# Reading a Nanobody's Grip on Ribosome Recycling Factor

The surface in play is a patch where two helices of the target run beside a strand edge and a few exposed loops. It mixes greasy side chains with acids, arginines and open backbone. The target is a ribosome recycling factor domain from Ochrophyta, a protein of the family that helps split spent ribosomes for reuse. The binder is a nanobody, which covers the patch with its three CDR loops.

Every structure and every binding effect below is computed by a prediction model, not measured in a laboratory.

Target sequence: MTVEERMENSVSALSNSLSTLRTGRASPAILDRVMVSYYGADTPLNSLATVSVSSAQQLTIQPFDKGSSGDIEKAIIESDLGLTPNNSGDLIRINIPSLTEERRKEMVKLCKSMGEEAKVSVRNARRDGVDKVKKLEKAKDISEDQKKDGEESMQKLADGYVKKVDDICKKKEEDVLKV

Starting binder: QVQLVESGGGLVQAGGSLRLSCAASGRTFSILIMGWFRQAPGKEREIVGAIHSILDSTYYADSVRGRVTISRDYAQNTVYLQMNSLKPEDTAVYYCAAKRYGVGGKISNQDTYPYWGQGTQVTVSS

Structure prediction before any mutation:
Amino acid sequence: MTVEERMENSVSALSNSLSTLRTGRASPAILDRVMVSYYGADTPLNSLATVSVSSAQQLTIQPFDKGSSGDIEKAIIESDLGLTPNNSGDLIRINIPSLTEERRKEMVKLCKSMGEEAKVSVRNARRDGVDKVKKLEKAKDISEDQKKDGEESMQKLADGYVKKVDDICKKKEEDVLKV
Amino acid sequence: QVQLVESGGGLVQAGGSLRLSCAASGRTFSILIMGWFRQAPGKEREIVGAIHSILDSTYYADSVRGRVTISRDYAQNTVYLQMNSLKPEDTAVYYCAAKRYGVGGKISNQDTYPYWGQGTQVTVSS
């Protein structure tokens, strides 16, 4: 895996993690990572149902196969999302609890922590790439000028991905703080 | 970066109660999902329950539902497992585990928890 691919994966992982983070308002993205045991196979919830926002504080799940509603309900209960589905047979409804100002501040701390982890991952990928370039120069497989160009390029990539992390986190923090 | 230390284990009579504690040290206790797992002799490790980050919603395994309560004290960076109506079948080593909010996976999947305590023995006598 290339250094840039590792950095892109770090940012994508951050975006996926942040998408499950509560703002106190309903968003279909909260359920994106839910896997349902359907006929013995782990199947994405999004492949089995339509997830829609029925109000600012409610998600509605409409199974394509009515017989799967129990499996979907169980998957949500067993997830690490902390949500309580209400299954009426035809539809599953999920109320999204409002957050107090104090809890919103705690969620902002979580965003910042996730961002810092993503930056560490980006910087680790840069460090590993720099180490490889240094080894190639020591072995005389590349020139000293080629080593310096490689190091500079990796730093520029890392700086760009760190900025992406900051931007993604800032946007999520603003969303969390909206009442 | 997170260290977890269980305490409160011991010997208790059937029908009795016991409160386990899990003290967390390190950063960001508030972003952790905290789980309690147990392993009886000769059995696989299994979830007892968990408390969710920030929202404090709880999950309990069916085998203990109605007999256990998990609570969290943010000021003390501590999670508690209150066990009532204890049975000899509850005899096990009890482990505290943690993962960050947003990691994903099932709440019961021990492989998604990177942080573990050393365990505390609970023995329930007849």

Residues are numbered straight along each chain, not by an antibody scheme. In the starting model, binder Y101 lies in CDR3 against target L21, M107 and L110. Binder I54, in CDR2, meets M107, while H52 hydrogen-bonds to the backbone of D80 and L81. Binder K106 pairs with the acid E78. Each variant below is compared with the best design so far, the parent.

## 1. V103I

Would you expect V103I to loosen this binder's hold on the target? No, the predicted hold is essentially unchanged, and the parent stays. V103 is in CDR3, where its backbone hydrogen-bonds to target R33. I103 keeps that bond. Both side chains are greasy and differ by one carbon, which probably explains why so little happens.

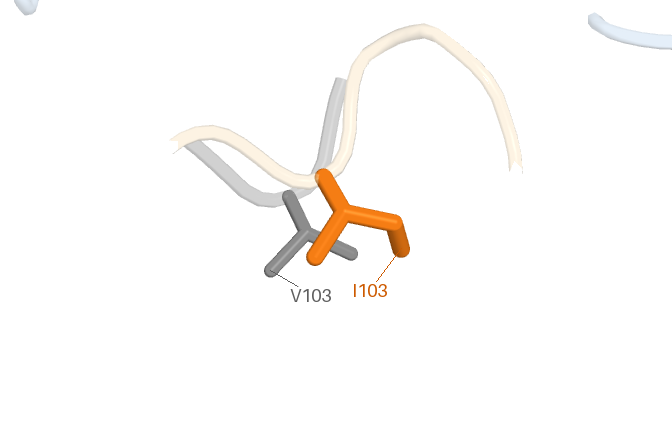
V103I up close, old side chain in gray and new one in orange; no target residue, which would be blue, is near enough to be drawn. These views use one predicted model apiece and draw its polar contacts as dashes; the description keeps to bonds found in a majority of the models.

## 2. H52K, Y59K, G104R

Can the H52K, Y59K, G104R variant out-bind the parent? No, it is predicted to fall far short, so the parent stays. H52 holds the D80–G82 loop, Y59 grazes I77, and G104 offers a backbone hydrogen bond to D80. The model finds no reliable placement for the variant, so its contacts can't be read. Three long, positively charged side chains may be hard to fit here, but no single swap can be blamed.

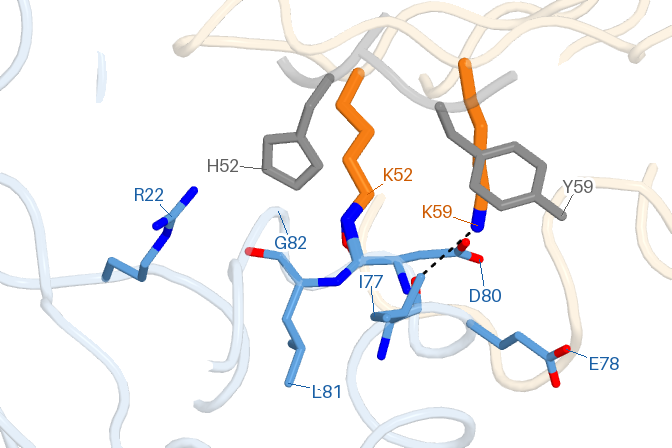
H52K and Y59K near target residues I77, E78, D80, L81 and G82.

## 3. H52F

Up, down, or flat: binding after H52F? Up, by prediction, and this variant becomes the new parent. H52 in CDR2 used its side chain to hydrogen-bond to the backbone of D80 and L81. F52 gives up those bonds and packs against D80, L81 and G82. Nearby, Y59 now packs on E78, though Y101 loses M107. The likely reason is that a greasy aromatic ring suits this loop better than a polar one.

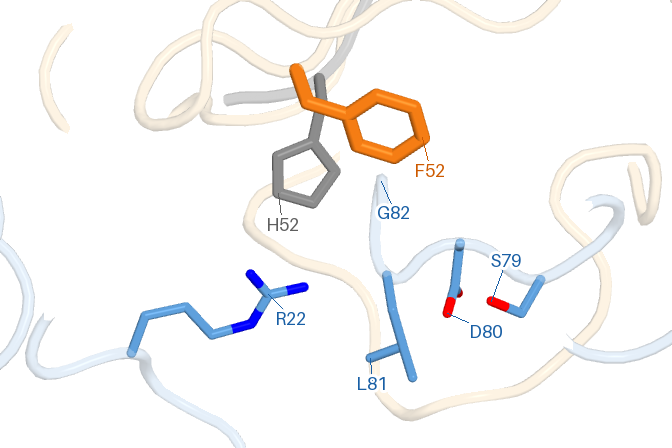
H52F beside target residues S79, D80, L81 and G82.

## 4. K106R

Is K106R harmful or helpful to the complex with the target? Neither; predicted binding is roughly level, and the parent stays. K106, in CDR3, only brushes E78, S79 and D80 in this parent. R106 forms salt bridges with D42 and E78, while L55 lets go of G82. On paper that looks like a gain, and the contacts don't explain why it doesn't register. Both side chains are long and positive, so they may simply do much the same job.

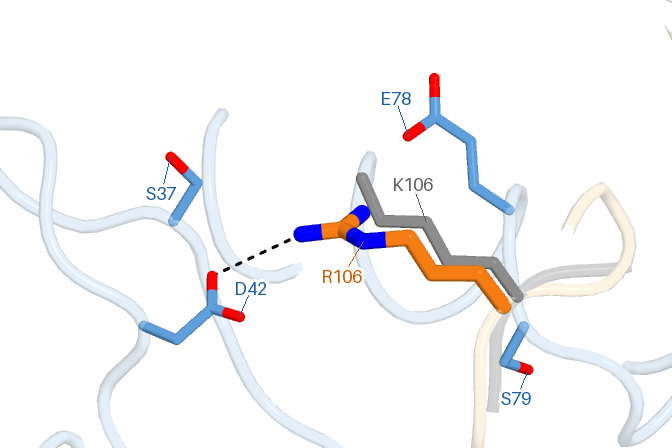
K106R near target residues D42, E78 and S79.

## 5. L32Q, I54L, L55F

Assuming the L32Q, I54L, L55F variant were built, would it beat the parent at binding the target? Most likely, yes, according to the model, and it becomes the new parent. In CDR1, L32 packed on L110, and Q32 now just grazes that helix. In CDR2, L54 keeps L99, R103 and M107 and adds R22, while F55 trades G82 for R22 and still covers P97. K106 regains its salt bridge with E78. Fuller greasy contact from CDR2 is a plausible cause, but the three swaps can't be separated.

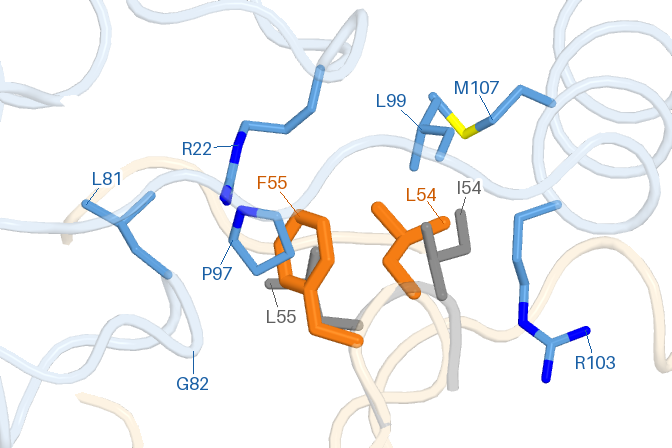
I54L and L55F among target residues R22, P97, L99, R103 and M107.

## 6. I33L, S53A, L54D, I107D

Give me a call on I33L, S53A, L54D, I107D: keep, cut, or indifferent? Cut; binding is predicted to worsen severely, and the parent stays. I33 packs on D80, S53 grazes R103, L54 fills the space between R22, L99, R103 and M107, and I107 pairs backbone to backbone with E78. None of this can be traced in the variant, which has no trustworthy pose. One likely problem is I107D, which sets a negative charge beside the acids E78 and D80, though the other swaps may share the blame.

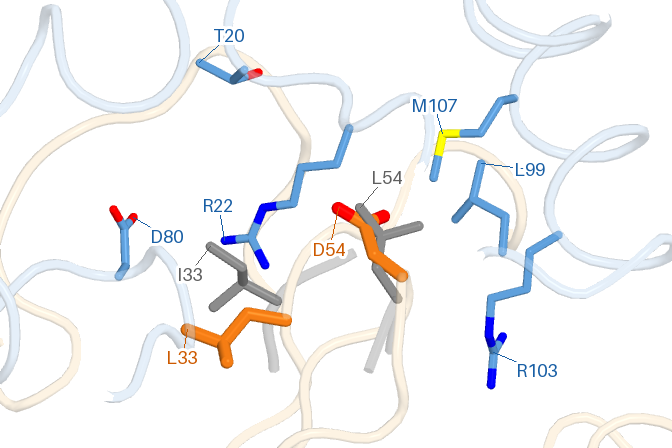
I33L and L54D near target residues D80, L99, R103 and M107.

## 7. F29S, Y101I, I107G

Would you expect F29S, Y101I, I107G to loosen this binder's hold on the target? Yes, the model has it loosening drastically, and the parent stays. F29 in CDR1 packs on K109, L110 and S113, Y101 reaches L21 and M114, and I107 covers E78 and D80. The variant again gets no dependable pose. All three swaps remove an aromatic ring or greasy bulk, a reasonable explanation for the group but not for any one member.

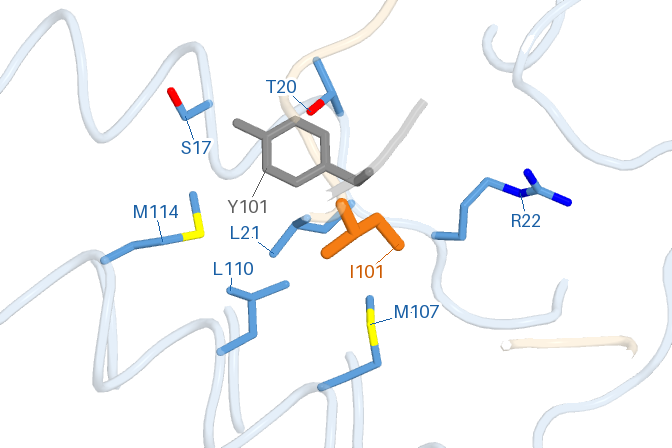
Y101I laid onto the earlier design's pose, with target residues T20, L21, M107, L110 and M114.

## 8. S30G, K106R, I107V, S108T

Can the S30G, K106R, I107V, S108T variant out-bind the parent? Yes, it is predicted to, and it becomes the new parent. G30 grazes L110 just as S30 did. R106 keeps hold of E78, adds a salt bridge with D42 and hydrogen-bonds to the backbone of M35. V107 retains its backbone pairing with E78, and T108 packs on that same residue, which S108 did not steadily touch. A wider CDR3 contact with this acidic edge may be the reason. K106R alone was level in an earlier parent, so the credit belongs to the group.

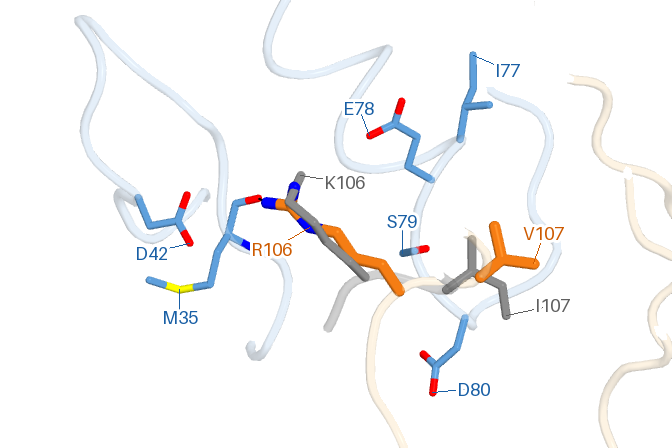
K106R and I107V near target residues M35, D42, E78 and D80.

## 9. L54H, Y59M, G102A, T108N

Up, down, or flat: binding after L54H, Y59M, G102A, T108N? Down, and by a wide margin in the model, so the parent stays. H54 keeps R22 and gains M107 but loses L99 and R103. M59 drops the contacts Y59 made with I77 and E78, and N108 lets go of E78. In CDR3, the backbone of G102 hydrogen-bonds to S17 and T20, and A102 keeps only T20. Lost packing at several points fits the fall, but the swaps can't be ranked.

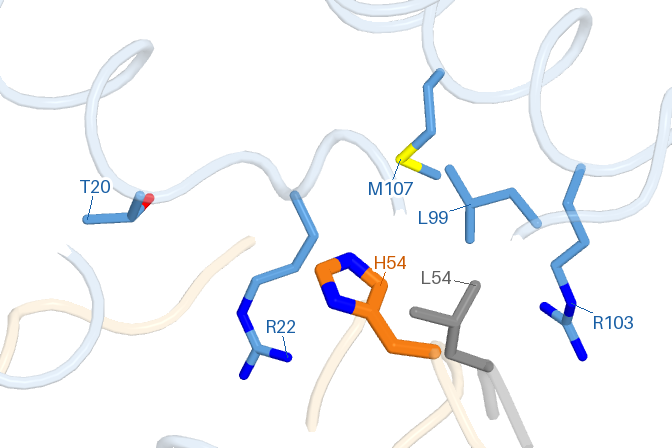
L54H among target residues R22, L99, R103 and M107.

## 10. S57A

Is S57A harmful or helpful to the complex with the target? Neither; predicted binding barely moves, and the parent stays. The S57 side chain, in CDR2, hydrogen-bonds to the backbone of G82. A57 cannot, but it packs on the same glycine. The hydrogen bond seems to be worth little here, perhaps because the small alanine still fits snugly.

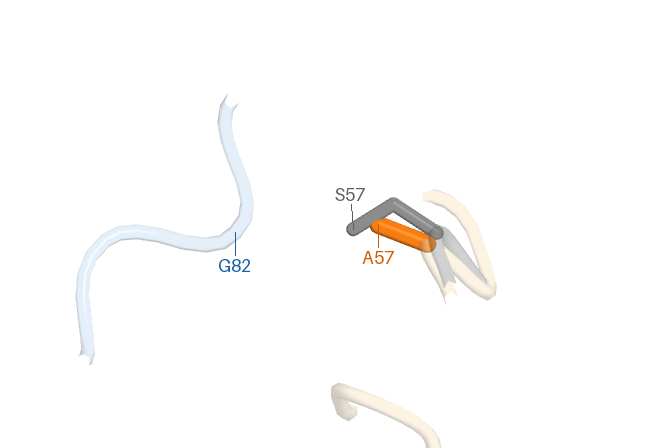
S57A beside target residue G82.

## 11. Y101I

Assuming the Y101I variant were built, would it beat the parent at binding the target? Probably not; it is predicted to fall far short, and the parent stays. Y101 sits in CDR3 against T20, L21, M107 and L110. I101 touches the same four residues, so the list of neighbors alone doesn't explain the drop. The lost aromatic ring is the likeliest cause. Around it, G102 loses S17, and both R106 and T108 come off E78.

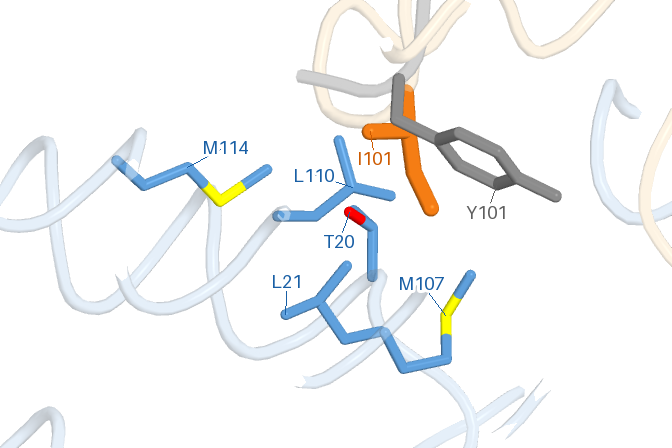
Y101I among target residues T20, L21, M107 and L110.

## 12. F52Y, L54V, G102N

Give me a call on F52Y, L54V, G102N: keep, cut, or indifferent? Cut; predicted binding worsens greatly, and the parent stays. Y52 keeps the contacts of F52 and adds a hydrogen bond to the backbone of S79. The shorter V54 holds only M107, losing R22, L99 and R103. N102 loses the backbone bonds to S17 and T20 and merely brushes D80. The damage more likely comes from positions 54 and 102 than from 52, though this variant cannot prove it.

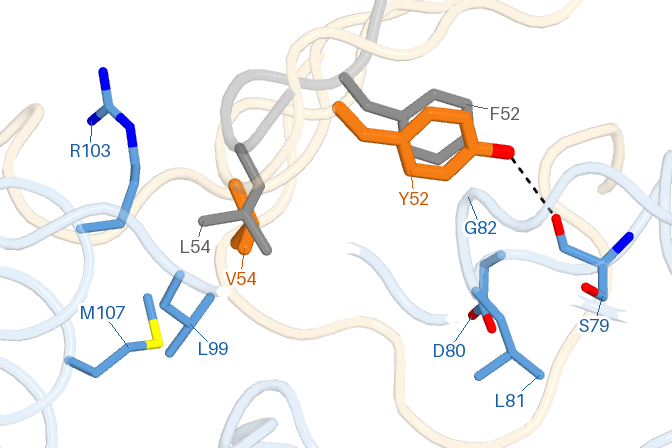
F52Y and L54V near target residues S79, D80, L99, R103 and M107.

## 13. F29L, F52Y, F55I, P114A

Would you expect F29L, F52Y, F55I, P114A to loosen this binder's hold on the target? Yes, the model predicts a plain loss, and the parent stays. L29 keeps L110 but drops E106 and K109. Y52 again holds its loop, with added hydrogen bonds to the backbone of S79 and G82. I55 swaps P97 and L99 for G82, and position 114 has no steady contact before or after. Trading aromatic rings for smaller side chains at 29 and 55 may be what costs, but the swaps came together.

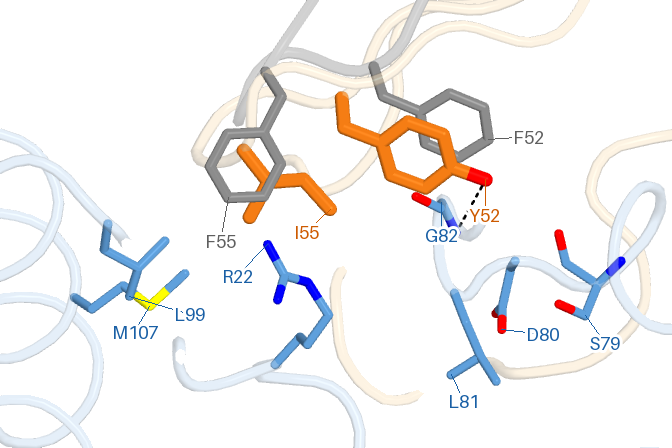
F52Y and F55I near target residues S79, D80, G82 and L99.

## 14. F29I, F52L, Y101W, G102D

Can the F29I, F52L, Y101W, G102D variant out-bind the parent? No, it is predicted to fall far short, and the parent stays. I29 trades E106 for S113, and L52 loses L81. W101 gains S17 and M114 but gives up T20 and M107. D102 still bonds to S17, but its backbone turns to R33 instead of T20. Tryptophan is bulkier than tyrosine and may not fit the same space, yet four swaps at once leave the cause open.

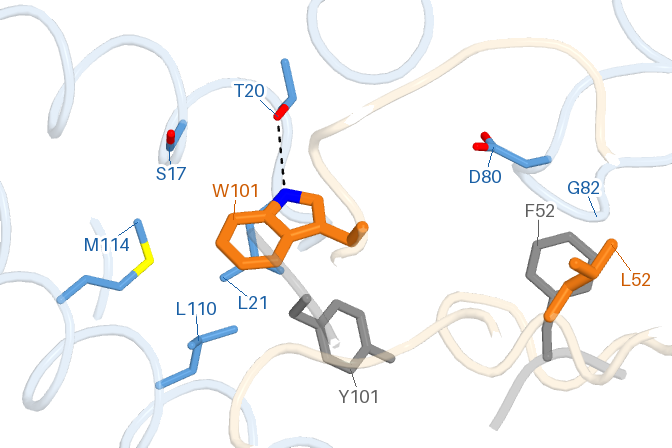
F52L and Y101W near target residues S17, L21, D80, L110 and M114.

## 15. G102N

Up, down, or flat: binding after G102N? Down, and steeply, by prediction; the parent stays. With this swap alone, the backbone at 102 leaves S17 and T20 and bonds to D80 instead. F29 also loses E106, and L54 loses R103. Glycine has no side chain, so the likely trouble is that asparagine adds bulk where CDR3 runs close to the helix.

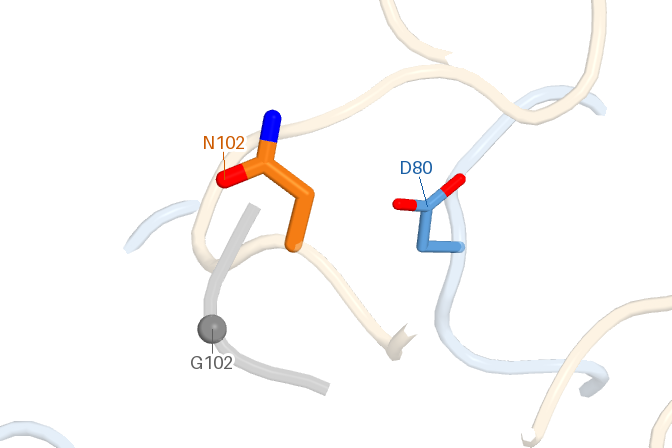
G102N near target residue D80, with the old binder laid onto the new pose.

## 16. F52A, G105N, R106H

Is F52A, G105N, R106H harmful or helpful to the complex with the target? Harmful, and severely so in the model; the parent stays. F52 covers D80, L81 and G82, G105 grazes D80, and R106 reaches M35, D42 and E78. No believable pose emerges for the variant. Alanine leaves little to pack with, and histidine is shorter and less reliably charged than arginine. Either could matter.

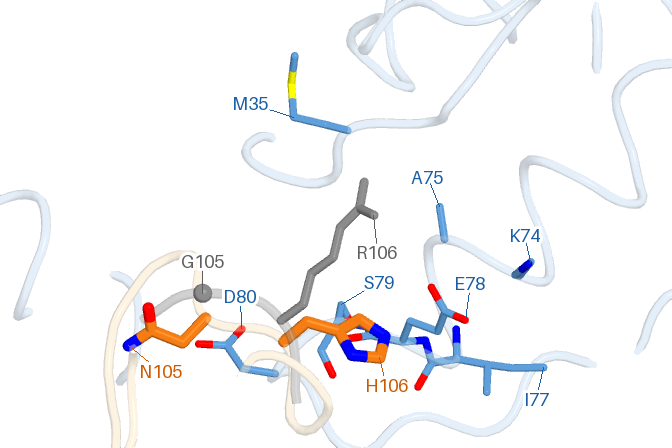
G105N and R106H laid onto the earlier design's pose, with target residues M35, E78, S79 and D80.

## 17. F55P, R106G, V107G

Assuming the F55P, R106G, V107G variant were built, would it beat the parent at binding the target? Probably not; it is predicted to fall far short, and the parent stays. F55 packs on P97 and L99, R106 pairs with D42, and V107 lies along E78. The variant yields no firm pose. Two glycines in a row erase the charge and the greasy side chain at that edge, a likely but unisolated cause.

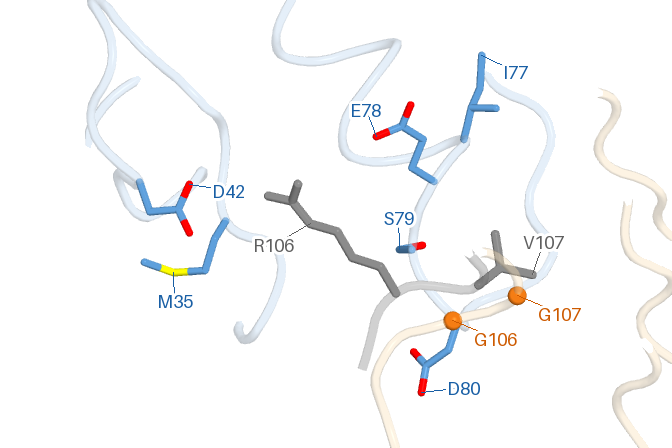
R106G and V107G laid onto the earlier design's pose, with target residues M35, D42, E78 and D80.

## 18. T108K

Give me a call on T108K: keep, cut, or indifferent? Cut; binding is predicted to worsen plainly, and the parent stays. T108 packs on E78, while K108 finds no steady partner. R106 also comes off E78, and Y101 loses T20. New contacts from K99 and G105 to D80 don't make up for it. Positive charge near an acid evidently isn't enough here, perhaps because the long lysine disturbs a close fit.

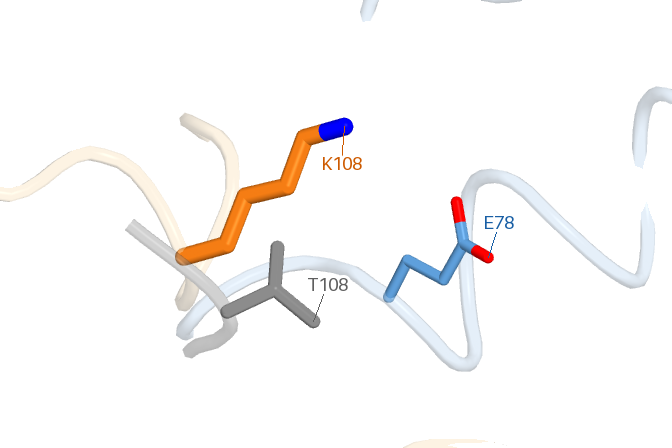
T108K beside target residue E78.

## What this target wants from a binder

The best design overall is the S30G, K106R, I107V, S108T variant, which also carries H52F, L32Q, I54L and L55F. Its predicted binding is far stronger than the starting binder's.

Final binder: QVQLVESGGGLVQAGGSLRLSCAASGRTFGIQIMGWFRQAPGKEREIVGAIFSLFDSTYYADSVRGRVTISRDYAQNTVYLQMNSLKPEDTAVYYCAAKRYGVGGRVTNQDTYPYWGQGTQVTVSS

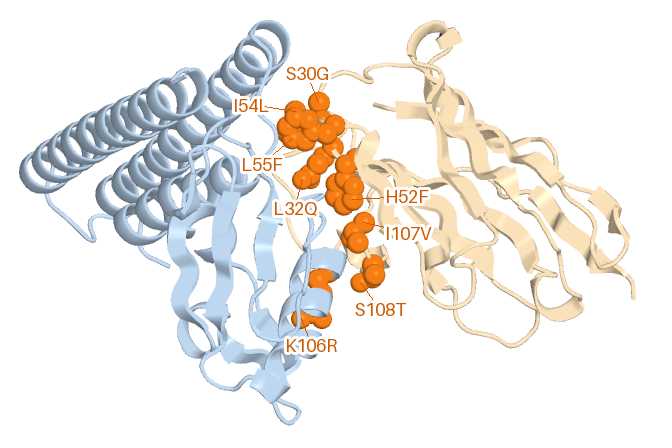
The whole final complex, target in pale blue and binder in pale orange, with the side chains that differ from the start as orange spheres.

The predictions favor a binder that lays aromatic and greasy side chains over the helices and loops, then closes one edge with positive charge. The clearest needs are in CDR3. Position 101 wants tyrosine against T20, L21, M107 and L110, since isoleucine alone costs a great deal. Position 102 wants glycine: asparagine alone is just as costly, and alanine and aspartate appear only in losing groups.

In CDR2, phenylalanine at 52 beats histidine over D80, L81 and G82. Tyrosine there keeps the contacts but was never tested alone. Leucine at 54, phenylalanine at 55 and tyrosine at 59 look worth keeping, as does phenylalanine at 29 in CDR1, though their replacements were always tried in company.

Along the acidic edge, a long positive side chain at 106 suits D42 and E78, with lysine and arginine level when compared directly. Isoleucine or valine serves at 107, and threonine at 108 is favored over lysine. Positions 57 and 103 tolerate small, conservative swaps.

What to avoid is added bulk at 102 and the loss of the ring at 101. More tentatively, avoid acids facing E78 and D80, and glycines where side chains do the packing.